The binding site on the DUF2171 domain-containing protein from Myxococcia posed a problem of mixed chemistry. Loops rich in aspartate and glutamate lay beside strands carrying small, aliphatic and aromatic side chains, so an antibody Fv had to cover the nonpolar surface while compensating any carboxylates it shielded from water. All structures, and all judgments of whether binding rose, fell or held, came from computation rather than measurement.

Target sequence: MQAMIEKATIGDHVFLEDGGEEIGAVRQIQRTELVIYVEGAGDFTIPHDAVRAVHYGKVVLDANKLEPRVLSAAQAAHANEINENAPDRPETD

Starting Fv: VH: QVQLVESGGGLVKPGGSLRLSCAASGFTFSNYSMSWVRQAPGKGLEWVGRILNKGYRYTTDYAAPVKGRFTFSRDDSKNTLYLQMSSLKTEDTALYYCTTDRRIRGRFHRYLDYWGQGTLVTVSS VL: DIQMTQSPSSLSASVGDRVTITCRASQSISDYLNWYQQKPGKAPKFLIYATSNLAGGVPSRFRGSGSGTDFTLTISSLQPEDFATYYCQQVLFFLGTFGQGTKVEIK

Co-folded model of the target and the binder:
């Protein structure tokens, strides 16, 4: 559990599930906790037991061990991405 | 089709205030987060800050040099972005661009997609 | 704060040349890097997002690469319309710091 946090690096992409959408990035790595940044919501301190995996510049969290406010922030980030869904190429307008 | 038009630039003395506007058209403004970027004459680009859309409760992020002196706001019913500047300094002299600040689908990554032509702010005695 | 340093500050090149511009971050920014092109008297144009992904309509002669702290923009065969100033931008977290720019001039 603590060894998994030791593999994390500042800037690692943060996910709620393998192969899912990114919800934020690692801001700080503390002794027993991970601080993540979620866009639009700020920083959240994540207990070490909520880290399910760390590999290849990615951190996967266990949603069942997160506080509701973290889950709400992640859902809002995803919903706002959908609302910002516009074509990538302006000349096709 | 997408158009961003900045206005409100001008000459102002140090310590003064100025309000910039950015009129948007050709897209659903309320769905987009927006940034301001400035460029001093003959110099490079400097990100000034961002105001997120309503879904993010209009959260703002400011670059350190302007924090506490600049305030972003937006009026989605008028498709207009605002930059209120106060306590202006000579180093604030620049061409000010408004930009759309878009997020890559499925990733925590933003980029500045559409740009206006800029409005010039000159802070001089 | 994350500092972005571009190299070189300027370069002279001929049409058809291969041009390489580097961007270095003061700390790892993973792949959170964009590139922009600005011609004199014009607003910047979005070129590349997330290190290597070309924006729509950008010619395939542009290529971005790198990760962590070291990033490169390459133009494989320089065209007359490519003479411009190029900026990298890190976007890790809510900070959007630009590099100081690299001016590509006609030799």
């Amino acid at each position: 559990m603590q060894a998994m946090i030791e593999k994390a690096t500042i800037g690692d992409h943060v996910f709620l599930e393998d192969g899912g959408e990114e919800i934020g990035a690692v801001r700080q790595i503390q002794r027993t906790e991970l601080v993540i940044y979620v866009e639009g919501a700020g920083d959240f301190t994540i207990p070490h037991d909520a880290v399910r995996a760390v590999h290849y510049g990615k951190v996967v969290l266990d949603a069942n061990k997160l506080e509701p406010r973290v889950l709400s922030a992640a859902q809002a980030a995803h919903a706002n991405e959908i609302n910002e869904n516009a074509p990538d190429r302006p000349e096709t307008d | 089709q997408v158009q961003l038009v900045e206005s409100g630039g001008g000459l102002v003395k140090p310590g003064g205030s100025l309000r910039l506007s950015c009129a948007a058209s050709g897209f659903t403004f309320s769905n987009y987060s927006m940034s301001w970027v400035r460029q001093a004459p003959g110099k490079g680009l400097e990100w000034v800050g961002r105001i997120l859309n309503k879904g993010y409760r209009y959260t703002t992020d400011y670059a350190a040099p302007v924090k506490g002196r600049f305030t972003f706001s937006r009026d989605d019913s008028k498709n207009t972005l605002y930059l209120q500047m106060s306590s202006l300094k000579t180093e604030d002299t620049a061409l000010y661009y408004c930009t759309t600040d878009r997020r890559i689908r499925g990733r925590f990554h933003r980029y500045l997609d559409y740009w206006g032509q800029g409005t010039l702010v000159t802070v001089s005695s | 704060d994350i500092q972005m340093t571009q190299s070189p500050s300027s370069l002279s090149a001929s049409v058809g040349d291969r041009v390489t511009i580097t961007c270095r971050a003061s700390q790892s920014i993973s792949d959170y890097l964009n590139w922009y092109q600005q011609k004199p008297g014009k607003a910047p144009k979005f070129l590349i997002y997330a290190t290597s992904n070309l924006a729509g309509g950008v010619p395939s002669r542009f290529r971005g690469s790198g990760s962590g702290t070291d990033f490169t923009l390459t133009i494989s065969s320089l065209q007359p319309e490519d003479f411009a100033t190029y900026y990298c931008q890190q976007v890790l977290f809510f900070l959007g710091t630009f590099g100081q720019g690299t001016k590509v001039e006609i030799k």

Residues were numbered sequentially along each chain, not by an antibody scheme. Each step was compared with the reference, the best design up to that point, which was initially the starting Fv.

For the heavy-chain R105L + G106P + light-chain F93W variant, predicted binding deteriorated sharply. In CDR-H3, R105 had rested against target E81, and the G106 backbone had hydrogen-bonded to target E22 and E81. F93, in CDR-L3, had covered target I10, A25, V26, R27 and Y37. The variant could not be placed reliably on the target. Proline lacks an amide hydrogen and restricts the backbone, making G106P a plausible cause, although it was not tested alone.

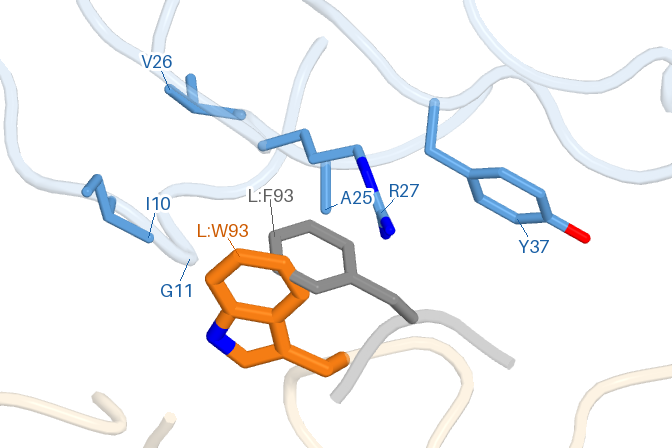
Light-chain F93W near target I10, A25, V26, R27 and Y37, with the old side chain in gray, the new one in orange and target residues in blue. These views use one predicted model apiece and draw its polar contacts as dashes; a bond that most other predictions lack is treated as absent in the text.

Variant heavy-chain R102S + R110S + light-chain D31V was predicted to be affinity-lowering. Both CDR-H3 arginines had formed salt bridges, R102 with target D88 and R110 with target E39 and E84, while D31 in CDR-L1 had hydrogen-bonded to target H13. Again no dependable binding geometry emerged. Serine is too short and uncharged to replace those bridges, and the valine side chain cannot hydrogen-bond, so any of the mutations could have contributed.

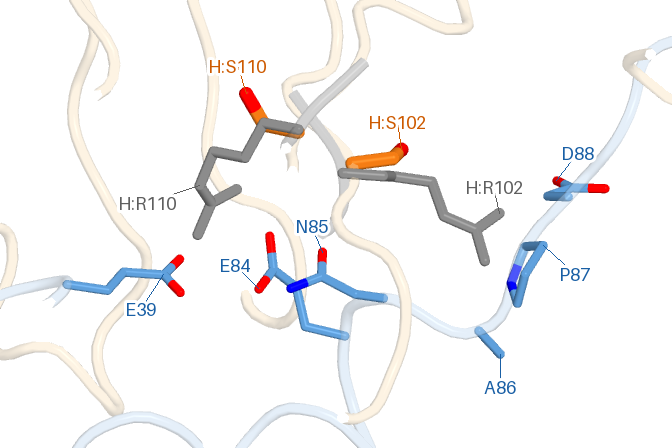
Heavy-chain R102S + R110S near target E39, E84, A86 and D88.

The computed outcome of heavy-chain G55V + D101I + light-chain F94P was an improvement. In CDR-H2, V55 traded the glycine's backbone hydrogen bond to target N80 for packing against target A79 and N80. D101 in CDR-H3 had only grazed target E84, and I101 made no lasting contact, while P94 in CDR-L3 kept the phenylalanine's contact with target Y37. Heavy-chain R50 gained a hydrogen bond to target Y37 and heavy-chain D113 a salt bridge to target R89, although heavy-chain S33 and R110 lost their bonds to target E84. Added packing and the removal of a carboxylate near an acidic loop may both have helped. The variant became the reference.

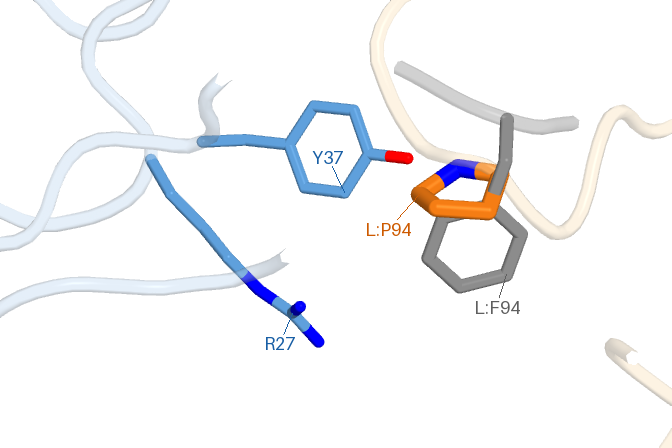
Light-chain F94P near target R27 and Y37.

With heavy-chain G26A + F108R + light-chain Y32I, modelled binding fell steeply. G26 in CDR-H1 had no regular target contact, but F108 in CDR-H3 had lain against target G24, A25, Y37 and E39. Y32 in CDR-L1 had covered target G11, H13 and A25 and hydrogen-bonded to that histidine. The complex could no longer be modelled with confidence, possibly because neither a charged arginine nor a branched isoleucine could substitute for a flat ring on these strands.

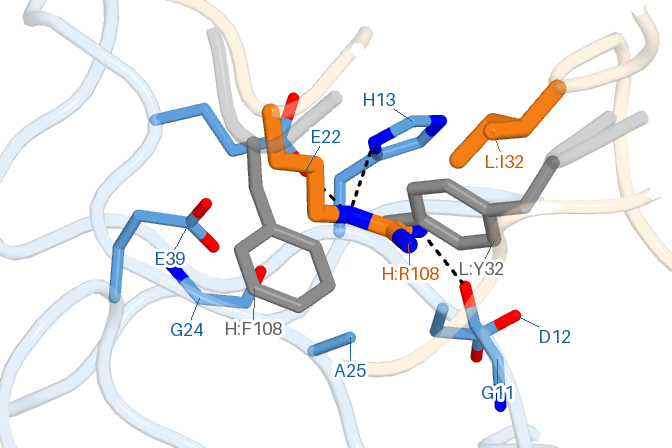
Heavy-chain F108R + light-chain Y32I near target G11, H13, E22, G24, A25 and E39.

Variant heavy-chain R50K + R105L + Y114R was classed as affinity-lowering in the prediction. In CDR-H2, K50 exchanged the arginine's hydrogen bond to target Y37 for a salt bridge with target E39. In CDR-H3, L105 packed against target E81 and A86, whereas R114 only skirted target P90, on which the tyrosine had rested. The bridge from heavy-chain D113 to target R89 also disappeared. A new ion pair and added nonpolar contact apparently did not offset these losses.

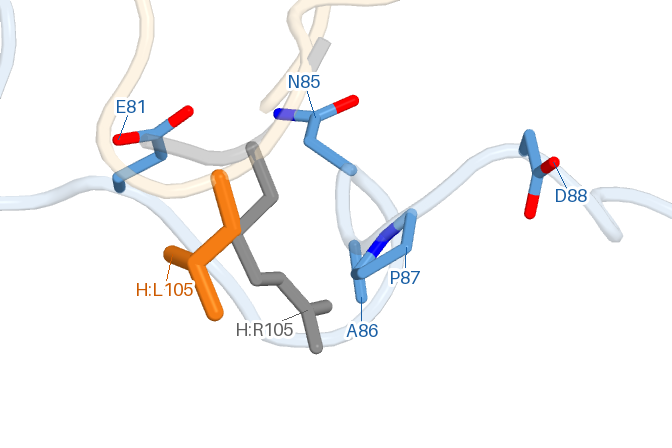
Heavy-chain R105L near target E81, A86 and neighboring loop residues.

For heavy-chain R103Q + Y111S, both in CDR-H3, the expected effect on target engagement was a loss. R103 had bridged to target E81 and hydrogen-bonded to the backbone of target A77, whereas Q103 bonded to target E39 and lay against target N80. Y111 had been only marginally in touch with target R89, and serine did not reach it. Heavy-chain F108 also lost its backbone bond to target E22. Neutral glutamine thus found new partners but probably compensated this acidic region less well.

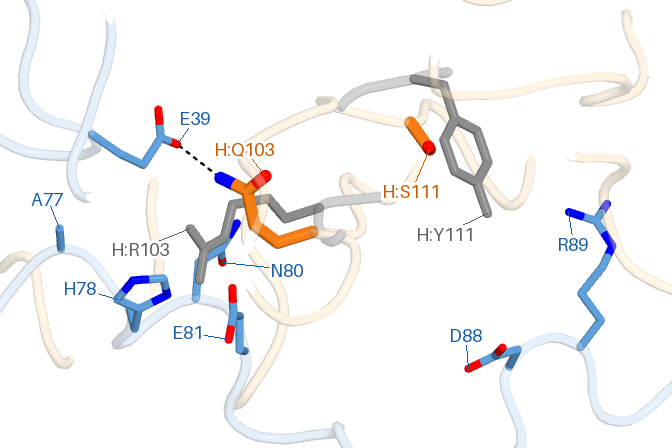
Heavy-chain R103Q + Y111S near target E39, A77, N80, E81 and R89.

For the heavy-chain Y56L + light-chain S28Y + F93Q variant, binding was predicted to weaken. Y56 in CDR-H2 had packed against target G40 and N80 and hydrogen-bonded to the backbone of target A77, but leucine, shorter and without a hydroxyl, merely brushed target E39 and A76. In CDR-L1, Y28 replaced a hydrogen bond to the backbone of target I10 with packing on target T9. Q93 retained little of the phenylalanine's contact with target R27. The loss of two well-seated rings was a likely explanation.

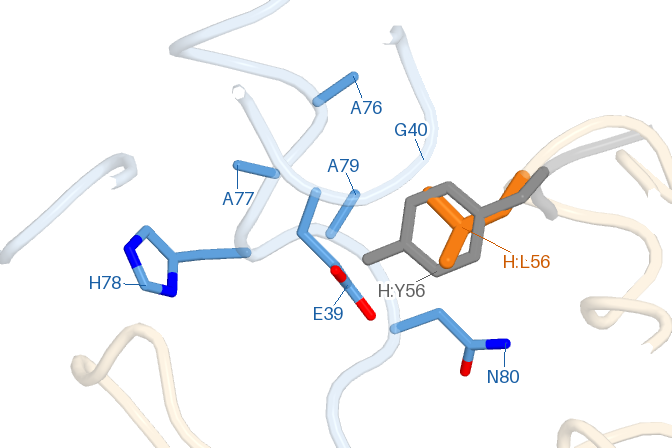
Heavy-chain Y56L near target E39, G40, A76, A77 and N80.

Variant heavy-chain R50K + light-chain D31I was computed to be strongly affinity-lowering. K50 again bridged to target E39 instead of bonding to target Y37. I31 lost the aspartate's hydrogen bond to target H13, and nearby light-chain S28 lost its bond to the backbone of target I10. Together with D31V, this suggested that light-chain position 31 needed a polar partner for the histidine, but R50K had also appeared in another weakened variant, and the contacts did not readily explain so large a drop.

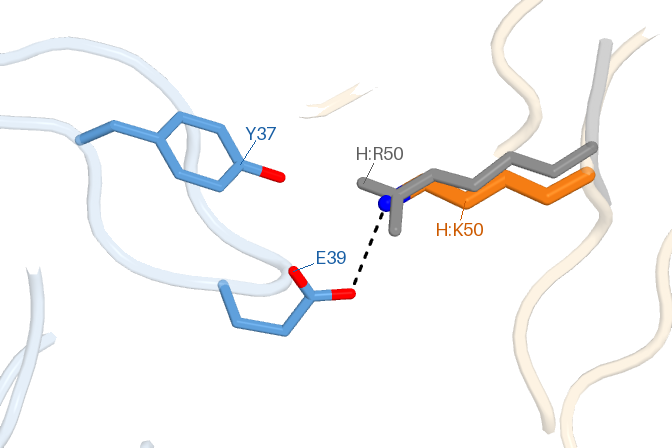
Heavy-chain R50K near target Y37 and E39.

The modelled outcome of heavy-chain R105N + Y114N + light-chain Y32F was a loss. N105 made only glancing contact with target E81 and N85, and N114 no longer reached target P90. F32 still covered target H13 and A25 but lost contact with target G11 and, lacking the hydroxyl, the hydrogen bond to the histidine. Keeping that ring was therefore insufficient in a variant that also shortened two CDR-H3 side chains.

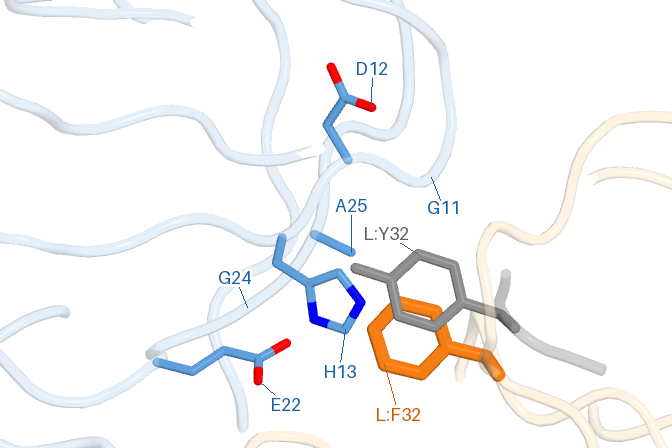
Light-chain Y32F near target G11, H13, E22 and A25.

With heavy-chain Y32D + R105K + light-chain F93Y, predicted binding declined. Heavy-chain position 32, in CDR-H1, had no persistent target contact before or after. K105 kept the charge but only skimmed target E81 and its neighbors, and Y93 preserved packing on target R27. Heavy-chain Y114 lost its contact with target P90. These modest changes left the cause uncertain, although an extra carboxylate may have been unfavorable against an acidic target.

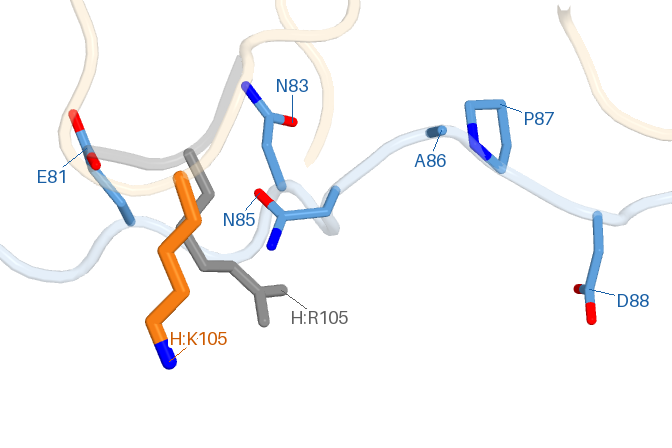
Heavy-chain R105K near target E81, N83 and N85.

Variant heavy-chain R110L + light-chain F93L was expected to lower affinity. L110 gave up the arginine's salt bridge with target E39 and found no replacement, while L93 still lay against target R27. The missing bridge was the simplest explanation and was consistent with the earlier variant containing R110S, although a cost of losing the light-chain ring could not be excluded.

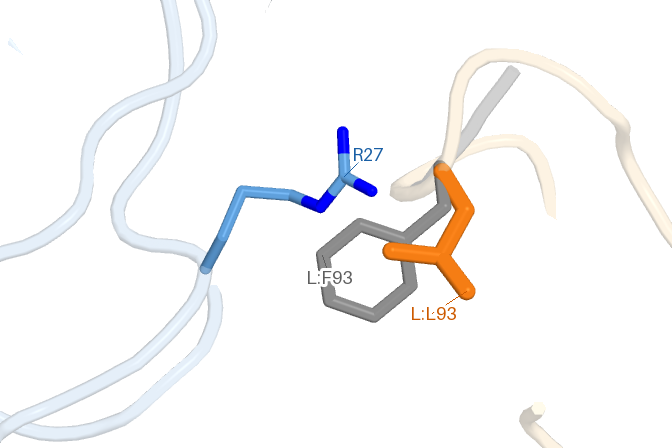
Light-chain F93L near target R27.

For heavy-chain D113A + light-chain G96W, the predicted effect on engagement was a gain. D113A removed the CDR-H3 salt bridge to target R89, and neither A113 nor W96 in CDR-L3 made steady target contact. Elsewhere, heavy-chain F108 gained packing and light-chain Y32 a hydrogen bond at target E22, while heavy-chain Y56 gained contact with target E39 but lost its bond to target A77. The E22 contacts had also appeared in weakened variants, so they could not alone explain the gain. Reduced negative charge or support of the loops by tryptophan may have contributed. This variant became the reference.

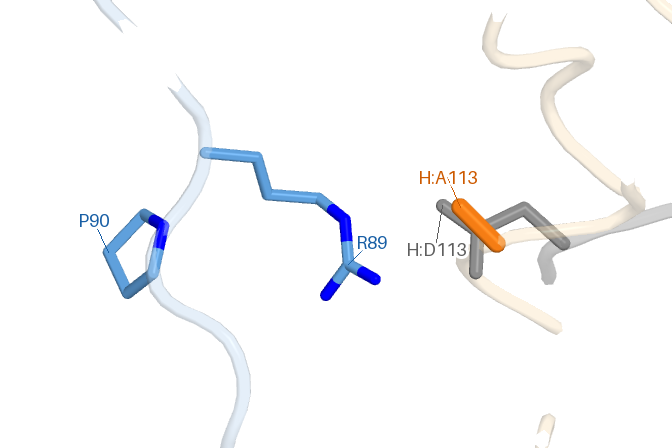
Heavy-chain D113A near target R89 and P90.

For the heavy-chain I104R + light-chain Y32D variant, computed binding deteriorated. In CDR-H3, I104 had no stable target contact, and R104 scarcely reached target E81. D32 kept a hydrogen bond to target H13 but lost the tyrosine's bond to target E22 and its packing on target H13 and A25. Heavy-chain G106 lost its backbone bond to target E22, and heavy-chain F108 its contacts with target A25 and Y37. The light-chain ring may thus have helped seat CDR-H3, a role unsuited to a small carboxylate near a target glutamate.

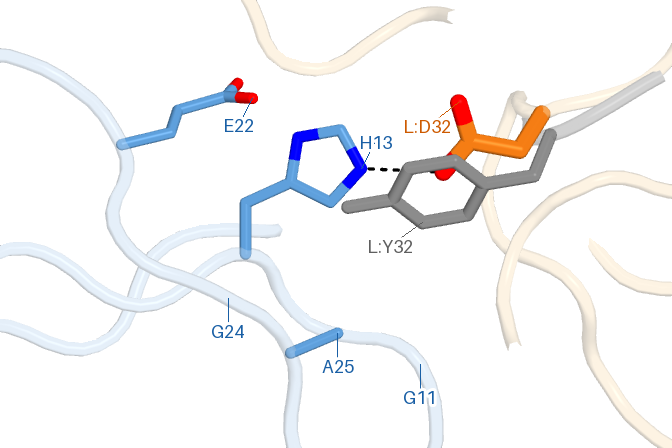
Light-chain Y32D near target H13, E22 and A25.

Variant heavy-chain R102I + R105I + R110P was modelled as affinity-lowering. The salt bridges from R102 to target D88 and from R110 to target E39 both vanished, and the Fv shifted on the target. I105 packed against target E81 more closely than the arginine had, but this apparently could not make up for stripping positive charge from CDR-H3. Proline may also have distorted the loop.

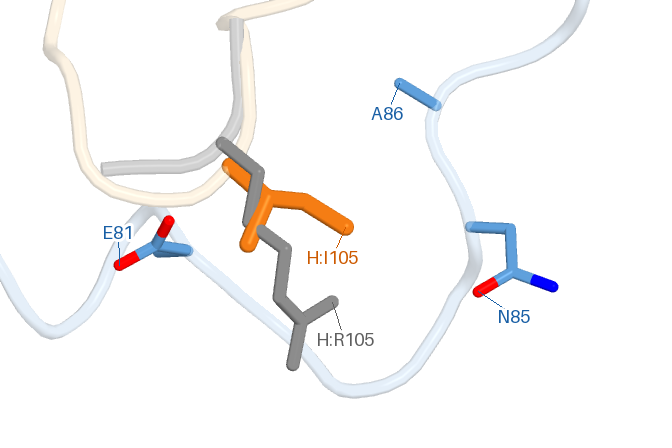
Heavy-chain R105I near target E81, N85 and A86.

The predicted outcome of heavy-chain V55A + I104R + light-chain L92I was an improvement. A55 retained packing on target N80, I92 in CDR-L3 retained packing on target G11, and R104 made no consistent contact. New hydrogen bonds arose elsewhere, from heavy-chain Y56 to the backbone of target A77, heavy-chain Y111 to target D88, and heavy-chain Y114 to the backbone of target P87. Any benefit was probably indirect, through loop positioning or overall charge. The presence of I104R here also pointed to light-chain Y32D as the likelier cause of the earlier loss. The variant became the reference.

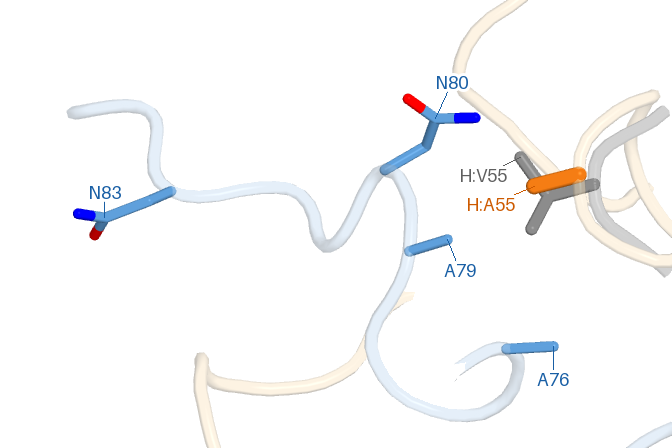
Heavy-chain V55A near target A76, A79, N80 and N83.

That reference was the best design overall. Relative to the start it carried heavy-chain G55A + D101I + I104R + D113A and light-chain L92I + F94P + G96W. It was predicted to bind far better than the starting Fv, with moderate confidence in the modelled interface.

Final Fv: VH: QVQLVESGGGLVKPGGSLRLSCAASGFTFSNYSMSWVRQAPGKGLEWVGRILNKAYRYTTDYAAPVKGRFTFSRDDSKNTLYLQMSSLKTEDTALYYCTTIRRRRGRFHRYLAYWGQGTLVTVSS VL: DIQMTQSPSSLSASVGDRVTITCRASQSISDYLNWYQQKPGKAPKFLIYATSNLAGGVPSRFRGSGSGTDFTLTISSLQPEDFATYYCQQVIFPLWTFGQGTKVEIK

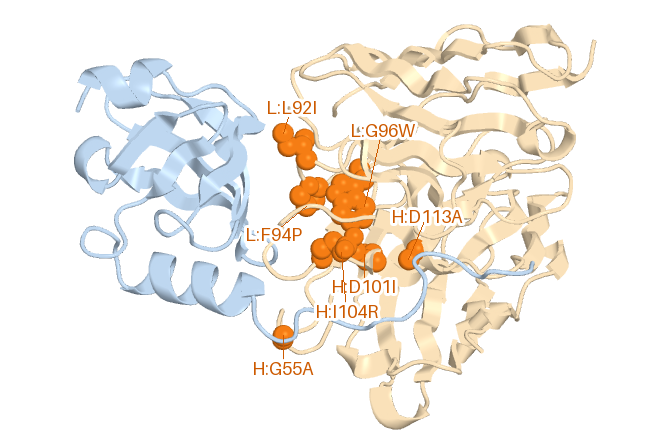
The whole final complex, with the target in pale blue, the Fv in pale orange and side chains that differ from the start as orange spheres.

Because mutations were always combined, preferences at single positions remained inferences. The predictions favored an arginine-rich CDR-H3 against the acidic loops, with heavy-chain R110 paired to target E39, R107 to target E22, and R102 and R103 bonding to the target backbone. Heavy-chain G106 supplied backbone bonds, and heavy-chain R50 engaged target Y37 and E39. Aromatic residues were favored at heavy-chain F108 and light-chain F93 over the strands, at heavy-chain Y56 by target G40 and A77, and at heavy-chain Y114 by target P90. Target H13 was best served by light-chain D31 and by light-chain Y32 with both ring and hydroxyl. Compact nonpolar residues suited heavy-chain position 55 and light-chain position 94.

The predictions disfavored replacing heavy-chain R50, R102, R103, R105 or R110, altering those aromatic residues, placing proline at heavy-chain position 106 or 110, or making light-chain position 31 hydrophobic. The predicted gains came with these anchors intact and with changes around them, including removal of the aspartates at heavy-chain positions 101 and 113.